A binder for this site on a GCN5-related N-acetyltransferase from Cyanobacteriota faces a mixed chemical surface. Aromatic rings and aliphatic side chains lie among acidic groups and stretches of backbone, and any polar group that gives up its water needs a new partner. Which side chains belong where?

Target sequence: MINLPIESDRLVIRKFIPADLEPYLEFMLDPDSTKYLAFEPEQKTSAGATDLFNYVVSSYAAENPAEIIHAYAIALKQDDRYVGSCGFSPYEPPDIYECYYSINQADRHKGYAYEAMQALIRALANTQAINELRAYCAPANLASIKLAQKLGMSDRGSAKHMHSGLDGVMYAIQLTN

Starting design, a 67-residue minibinder: MKTLDELEELAKKRLSLKEALEIKAEFKELEAKENFEGDDAKRAKELGKYFTRVIASFISLSMASFS

Predicted starting complex, target first:
């Protein structure tokens, strides 16, 4: 669907590599980083988060493209250092997708999430395969909501996230045209 | 080993990540044993896509956020 790596001025979006595991765990095991995110207690353990990381990495080689997990590293272009993650997945087939974005604590407040997501959204729009891209945010996660607004996503109000069952607010952007 | 009908019935429930991973593994075993054709191939394809969506939603931080 998309060609990797996706580059911006300072960043690359690329597949996870083994060296990313340590900073990935740093995020997943940090209670402040995950407090607004919809993942299960098992995912917040070293073993559980490692299993998820490995599941994503092995998915990249899937023979069926529909089995690929589009979860990617955000890394600095200069030295390939992992600073966060972003991705997308089908939400309501054929053409409604959801996205996510996260930045590790030490690298926040440098505009990295905005820069990465602008590049990802542009690449997704160029595929012409996605009509609508959604971000489901915890209502208290003001930083995520502000980012969705800055990305040009429209407020669609309160909505239940279908797979997690959690109540949230939904932002969306149309990618056709 | 569960049948295609049984796996479709399980997919109607809201699944935990553990359940989705277990069911996806059973689905992959069934897919490896069976040579689905026609309508059954379409059903299997849609079911596989569904389990992947559910797992992806849990794995890739399904509520969008950064901190």

All structures and effects on binding are evaluated by computer, with none measured in the laboratory. Each variant is made from the working design, meaning the best one so far, and is compared with it.

Problem: Is predicted binding gained or reduced with L61R?

Solution: Gained. In the loop after the binder's third helix, Leu61 rests against target Leu37, Phe39 and Tyr100. Arginine lies along target Ala38 and Phe39 and hydrogen bonds to the backbone of target His163. Its long stem and polar tip plausibly suit a spot offering both packing and a backbone partner, although contacts also shift elsewhere. L61R is carried forward.

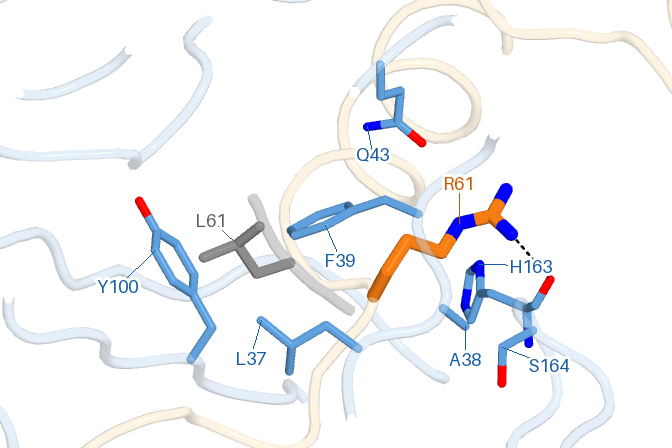
L61R near target Leu37, Ala38, Phe39, Tyr100 and His163, with the old side chain gray, the new one orange and target residues blue. Throughout, dashed lines are the polar contacts of just the one model drawn; the text follows the consensus of the predictions, so the two can differ.

Problem: Does modelled binding get worse or better with the R61K + S65N variant?

Solution: Most likely neither. Lys61 keeps the contact with target Ala38 but loses Phe39 and the His163 hydrogen bond. Further along the binder's loop, Asn65 only grazes target Tyr101 and Ser102, as serine does. Another long, positive side chain may serve at 61, but the paired mutations could mask each other. The working design is unchanged.

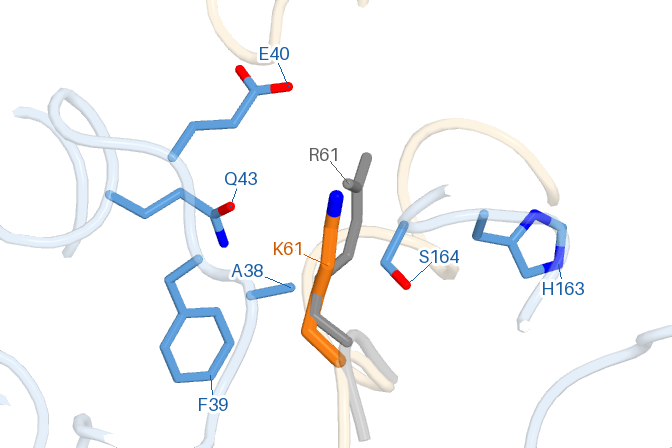
R61K with target Ala38, Phe39, Glu40 and His163.

Problem: In terms of predicted binding, is R61F an improvement or a regression over the working design?

Solution: A large regression. Phenylalanine meets target Leu37, Ala38, His161 and Leu166, giving up Phe39 and the hydrogen bond to the His163 backbone. Since leucine also trails arginine, the position seems to prefer a flexible, positively charged side chain to a purely hydrophobic one. Arg61 stays.

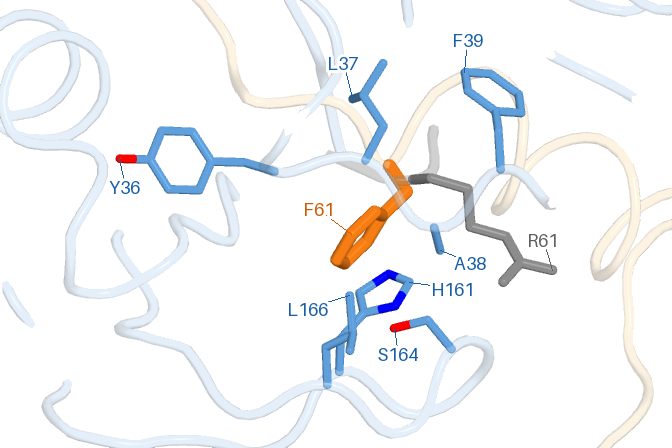
R61F among target Leu37, Ala38, Phe39, His161 and Leu166.

Problem: Is complex formation predicted to be favoured or disfavoured by R53H?

Solution: Favoured. Arg53, in the binder's third helix, lies against target Pro90 and Pro93. Histidine touches only Pro90 here, while binder Thr52 gains contact with target Ile69. A compact ring may sit more comfortably against proline and let the helix settle, though the contacts give only a partial explanation. R53H joins the working design.

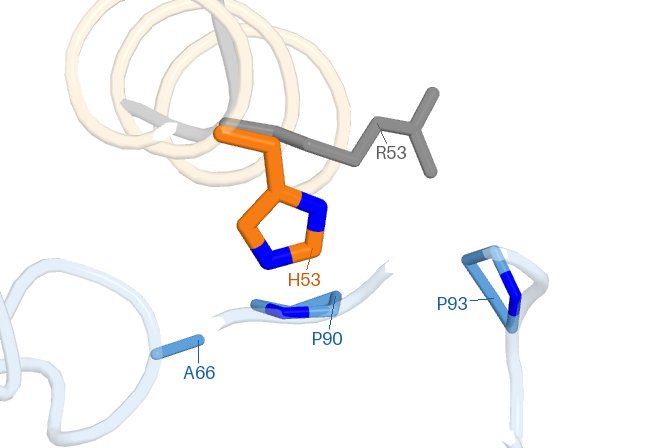
R53H beside target Ala66, Pro90 and Pro93.

Problem: Is computed binding gained or reduced with T52Y?

Solution: Greatly reduced. Thr52, in the third helix, fits against target Glu67 and Ile69. With tyrosine there, the binder cannot be placed reliably on the target, so no new contacts can be read. The ring may simply be too large for the space that threonine occupies. Thr52 is retained.

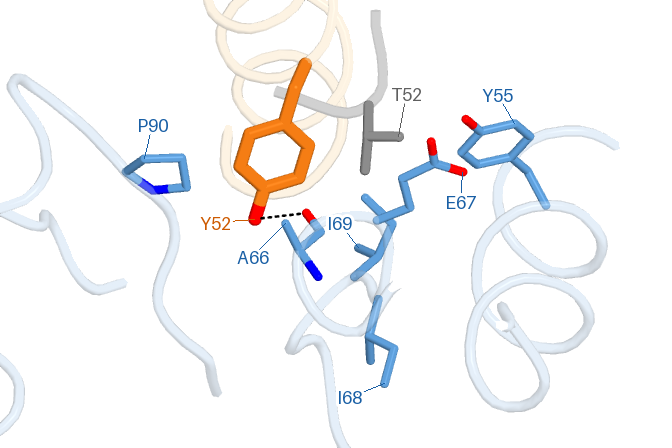
T52Y with target Tyr55, Glu67, Ile69 and Pro90.

Problem: Should we expect binding to get worse or better with the K49I variant?

Solution: Better, most likely. Both lysine and isoleucine at this third-helix position touch target Ala66, whose methyl group is plausibly a better match for a nonpolar neighbour. Elsewhere, binder Glu31 no longer sits near the like-charged target Glu67, which may relieve repulsion, and binder Thr52 loses its contact with target Ile69. K49I is kept.

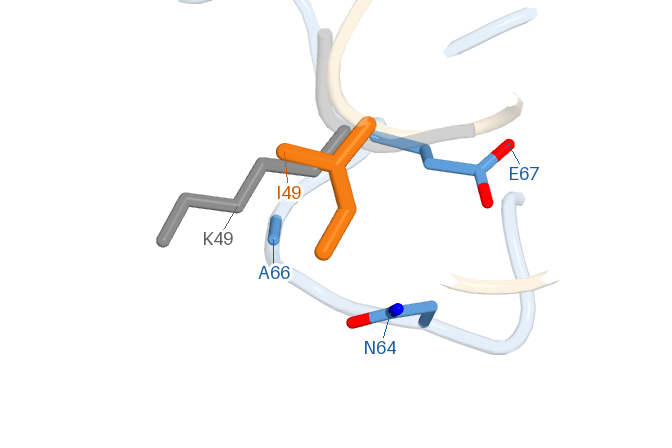
K49I near target Asn64, Ala66 and Glu67.

Problem: For modelled binding, is M63G + F66M an improvement or a regression?

Solution: An improvement. In the binder's terminal loop, Met63 only skims target Leu37 and Tyr136, whereas Gly63 forms a main-chain hydrogen bond with the Tyr136 backbone. Binder position 66 makes only faint contact before and after, near target Arg108 and Ala113. Glycine's flexibility may let the loop pair with the target strand, but neither mutation is tested alone, so the credit cannot be assigned. Both are carried forward.

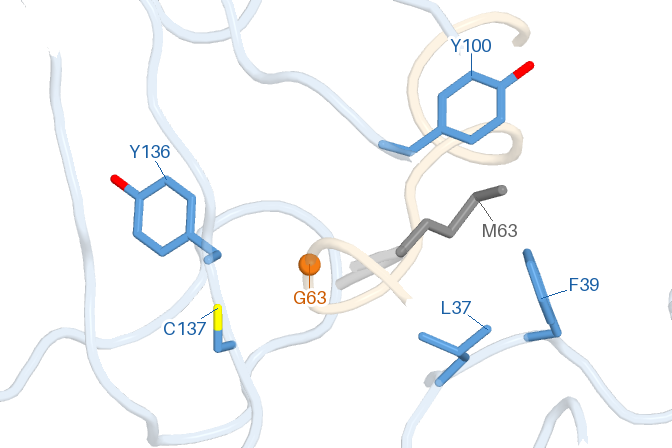
M63G with target Leu37, Tyr100, Tyr136 and Cys137.

Problem: Does K18N + I49Y favour or disfavour complex formation in the prediction?

Solution: It strongly disfavours it. In the second helix, Lys18 has no lasting partner, and asparagine just brushes target Glu42. Tyr49 leaves target Ala66 for Pro90 and Pro93. Binder Leu21 and Lys24 lose their packing against target Asp51 and Tyr55, respectively, and binder Glu31 again approaches target Glu67. The helices may be displaced, but neither mutation can be blamed alone. Both are dropped.

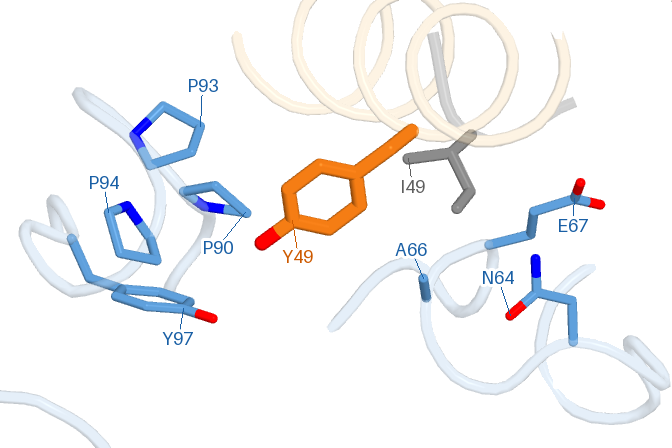
I49Y near target Ala66, Glu67, Pro90 and Pro93.

Problem: With L17F + K28R, is predicted binding gained or reduced?

Solution: Reduced. Both positions lie in the second helix. Phe17 keeps leucine's backbone hydrogen bond to target Glu40 and its contacts with Gln43 and Leu52, and adds target Glu42 and Gly48. Arg28 loses lysine's faint touch on target Glu67. Losses elsewhere, including the hydrogen bond from binder Lys24 to target Tyr55, may outweigh the added packing. The two effects cannot be separated, and neither mutation is kept.

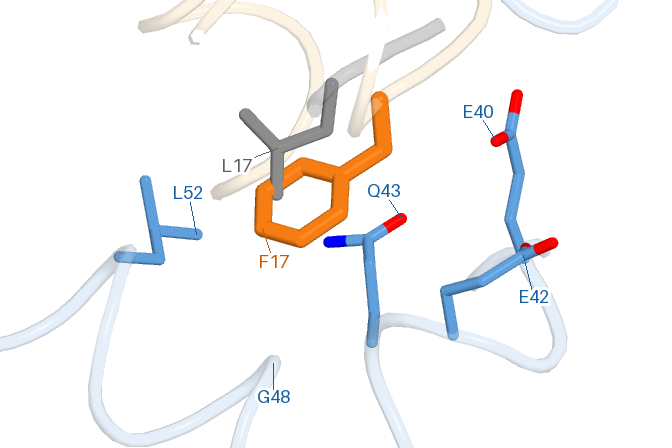
L17F with target Glu40, Glu42, Gln43, Gly48 and Leu52.

Problem: Can you tell whether modelled binding gets worse or better with F58N?

Solution: Much worse, most likely. Phe58, in the third helix, lies against target Glu40 and Gln43, and its backbone hydrogen bonds to Gln43. Asparagine loses these contacts and hardly reaches target Phe39. Even polar residues have carbon stems, and a broad ring probably covers them in a way that a short amide cannot. Phe58 stays.

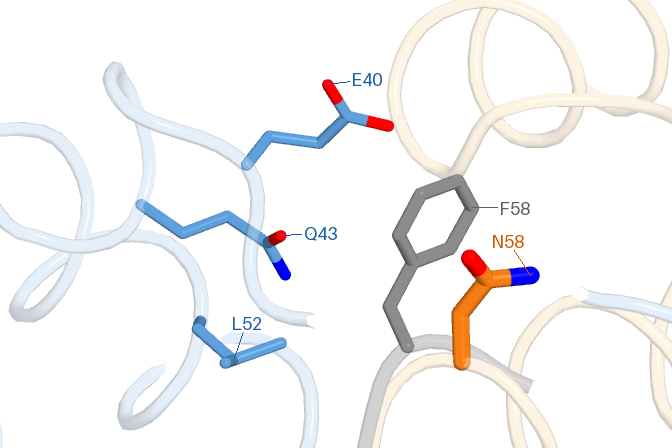
F58N beside target Glu40, Gln43 and Leu52.

Problem: Is the I55K variant an improvement or a regression in computed binding?

Solution: A large regression. Ile55, in the third helix, presses against target Tyr55, and the lysine variant yields no trustworthy arrangement of the complex. A likely reason is that a charged group replaces a hydrophobic contact in a place where shedding water is costly. The working design keeps Ile55.

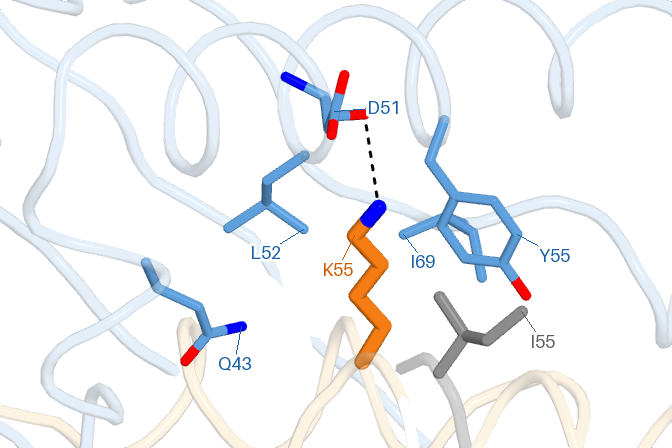
I55K near target Asp51, Leu52, Tyr55 and Ile69.

Problem: Is complex formation expected to be favoured or disfavoured by A56V?

Solution: Strongly disfavoured. Ala56, also in the third helix, lightly touches target Ile69, Ser89 and Pro90. Valine makes firmer contact with Ile69 and Ser89, but binder Ile59 loses target Ile69, binder His53 loses target Pro93, and binder Lys24 loses its hydrogen bond to target Tyr55. The two added methyl groups may wedge the surfaces apart. Ala56 remains.

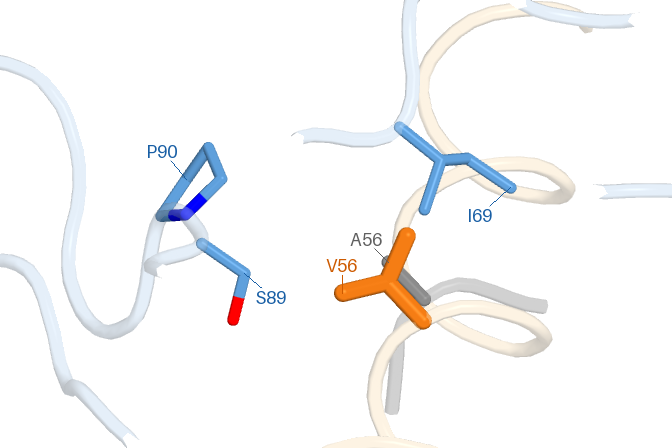
A56V with target Ile69, Ser89 and Pro90.

Problem: Is modelled binding gained or reduced with I59L?

Solution: Neither; it is essentially unchanged. At the end of the third helix, both isomers contact target Leu52, Ala71 and Tyr100, with leucine trading target Ile69 for Val56. Binder Ser60 gains hydrogen bonds to target Glu98 and His161 without a net benefit. This hydrophobic pocket appears to accept either shape. Ile59 is retained.

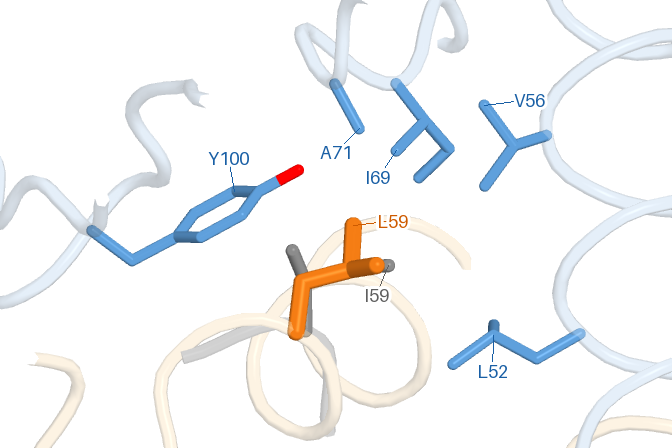
I59L among target Leu52, Val56, Ile69, Ala71 and Tyr100.

Problem: Does predicted binding get worse or better with the S65A variant?

Solution: Most likely neither. Ser65, in the terminal loop, touches target Leu37 and Ser102 and pairs its backbone with that of target Tyr101. Alanine makes only glancing contacts in the same area. The contacts do not explain why this loosening costs so little, but the serine hydroxyl seems dispensable. The working design stays as it is.

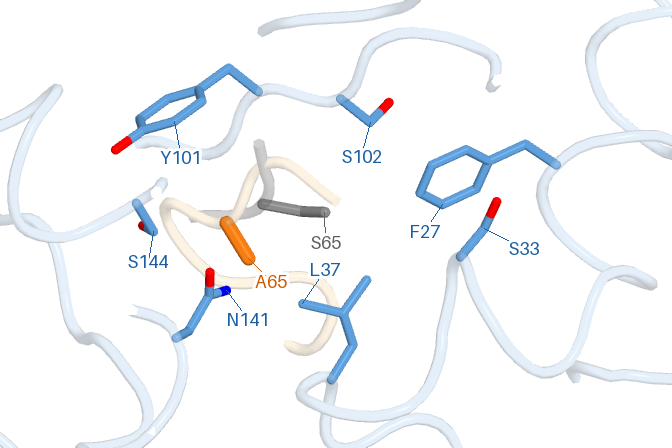
S65A near target Leu37, Tyr101, Ser102, Asn141 and Ser144.

Problem: In terms of expected binding, is G48P an improvement or a regression?

Solution: A regression. Gly48, in the third helix, scarcely reaches target Glu67. Proline rests against that residue, but binder Lys24 and His53 lose their packing with target Tyr55 and Pro93, respectively. Proline has a constrained backbone and no amide hydrogen, so it may distort the helix. Gly48 stays.

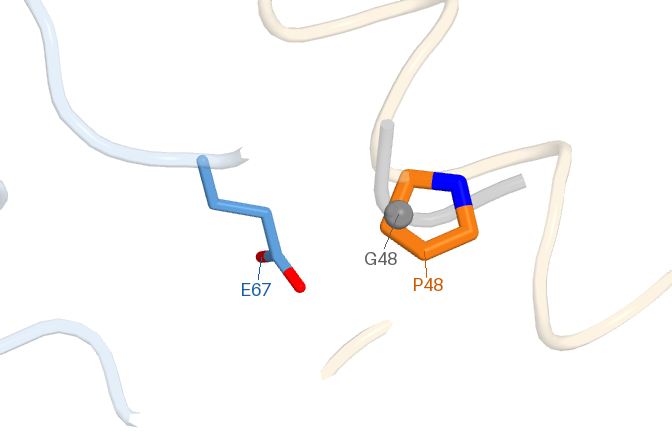
G48P beside target Glu67.

Problem: Is modelled complex formation favoured or disfavoured by I55T?

Solution: Strongly disfavoured. Threonine preserves this third-helix position's contact with target Tyr55 and even adds a hydrogen bond to it, while binder Ala64 loses a backbone hydrogen bond to target Asn141. These changes hardly account for so large a drop. Taken with the lysine variant, the result suggests that the position needs nonpolar bulk, which a hydrogen bond does not replace. I55T is not adopted.

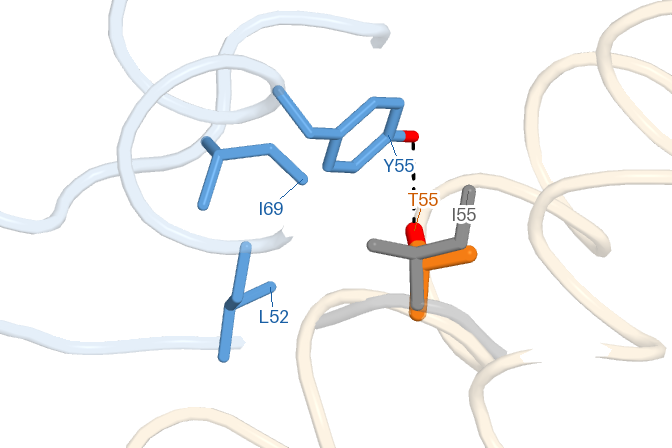
I55T with target Leu52, Tyr55 and Ile69.

The best design overall carries K49I + R53H + L61R + M63G + F66M. It is predicted to bind far better than the starting design, and its interface is modelled with confidence.

Final sequence: MKTLDELEELAKKRLSLKEALEIKAEFKELEAKENFEGDDAKRAKELGIYFTHVIASFISRSGASMS

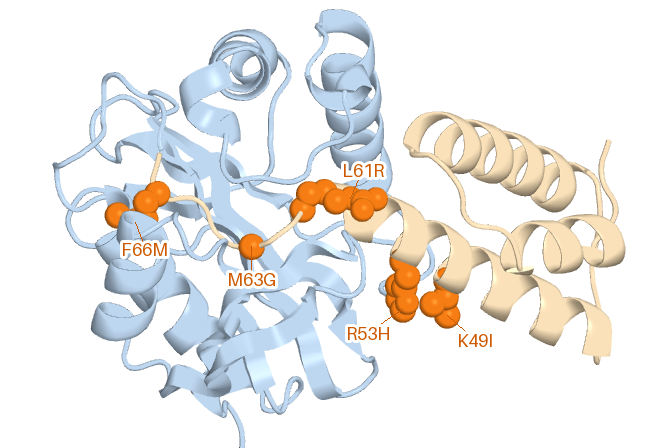
The whole final complex, with the target pale blue, the binder pale orange and the side chains that differ from the start as orange spheres.

The predictions favour a binder that sets a hydrophobic helical face against this target. Binder position 55 wants a nonpolar side chain such as isoleucine against target Tyr55, position 58 a broad one such as phenylalanine over target Glu40 and Gln43, and position 59 isoleucine or leucine among target Leu52, Ala71 and Tyr100. Nearby, binder Ile49 suits target Ala66, and binder His53 suits target Pro90 and Pro93. The binder's second helix adds support through Leu17, Leu21 and Lys24.

In the terminal loop, the predictions favour hydrogen bonds to the target's backbone. Binder position 61 does best with a long, positive side chain, with arginine reaching target His163. Binder Gly63, favoured together with Met66, joins Ala64 in pairing with target Tyr136, while binder position 65 is tolerant.

The changes to avoid are added bulk at binder positions 52 and 56, polar replacements at 55 and 58, phenylalanine at 61 and proline at 48, along with the pairs K18N + I49Y and L17F + K28R. Extra contact at one position tends to bring no predicted gain when it unsettles the contacts around it.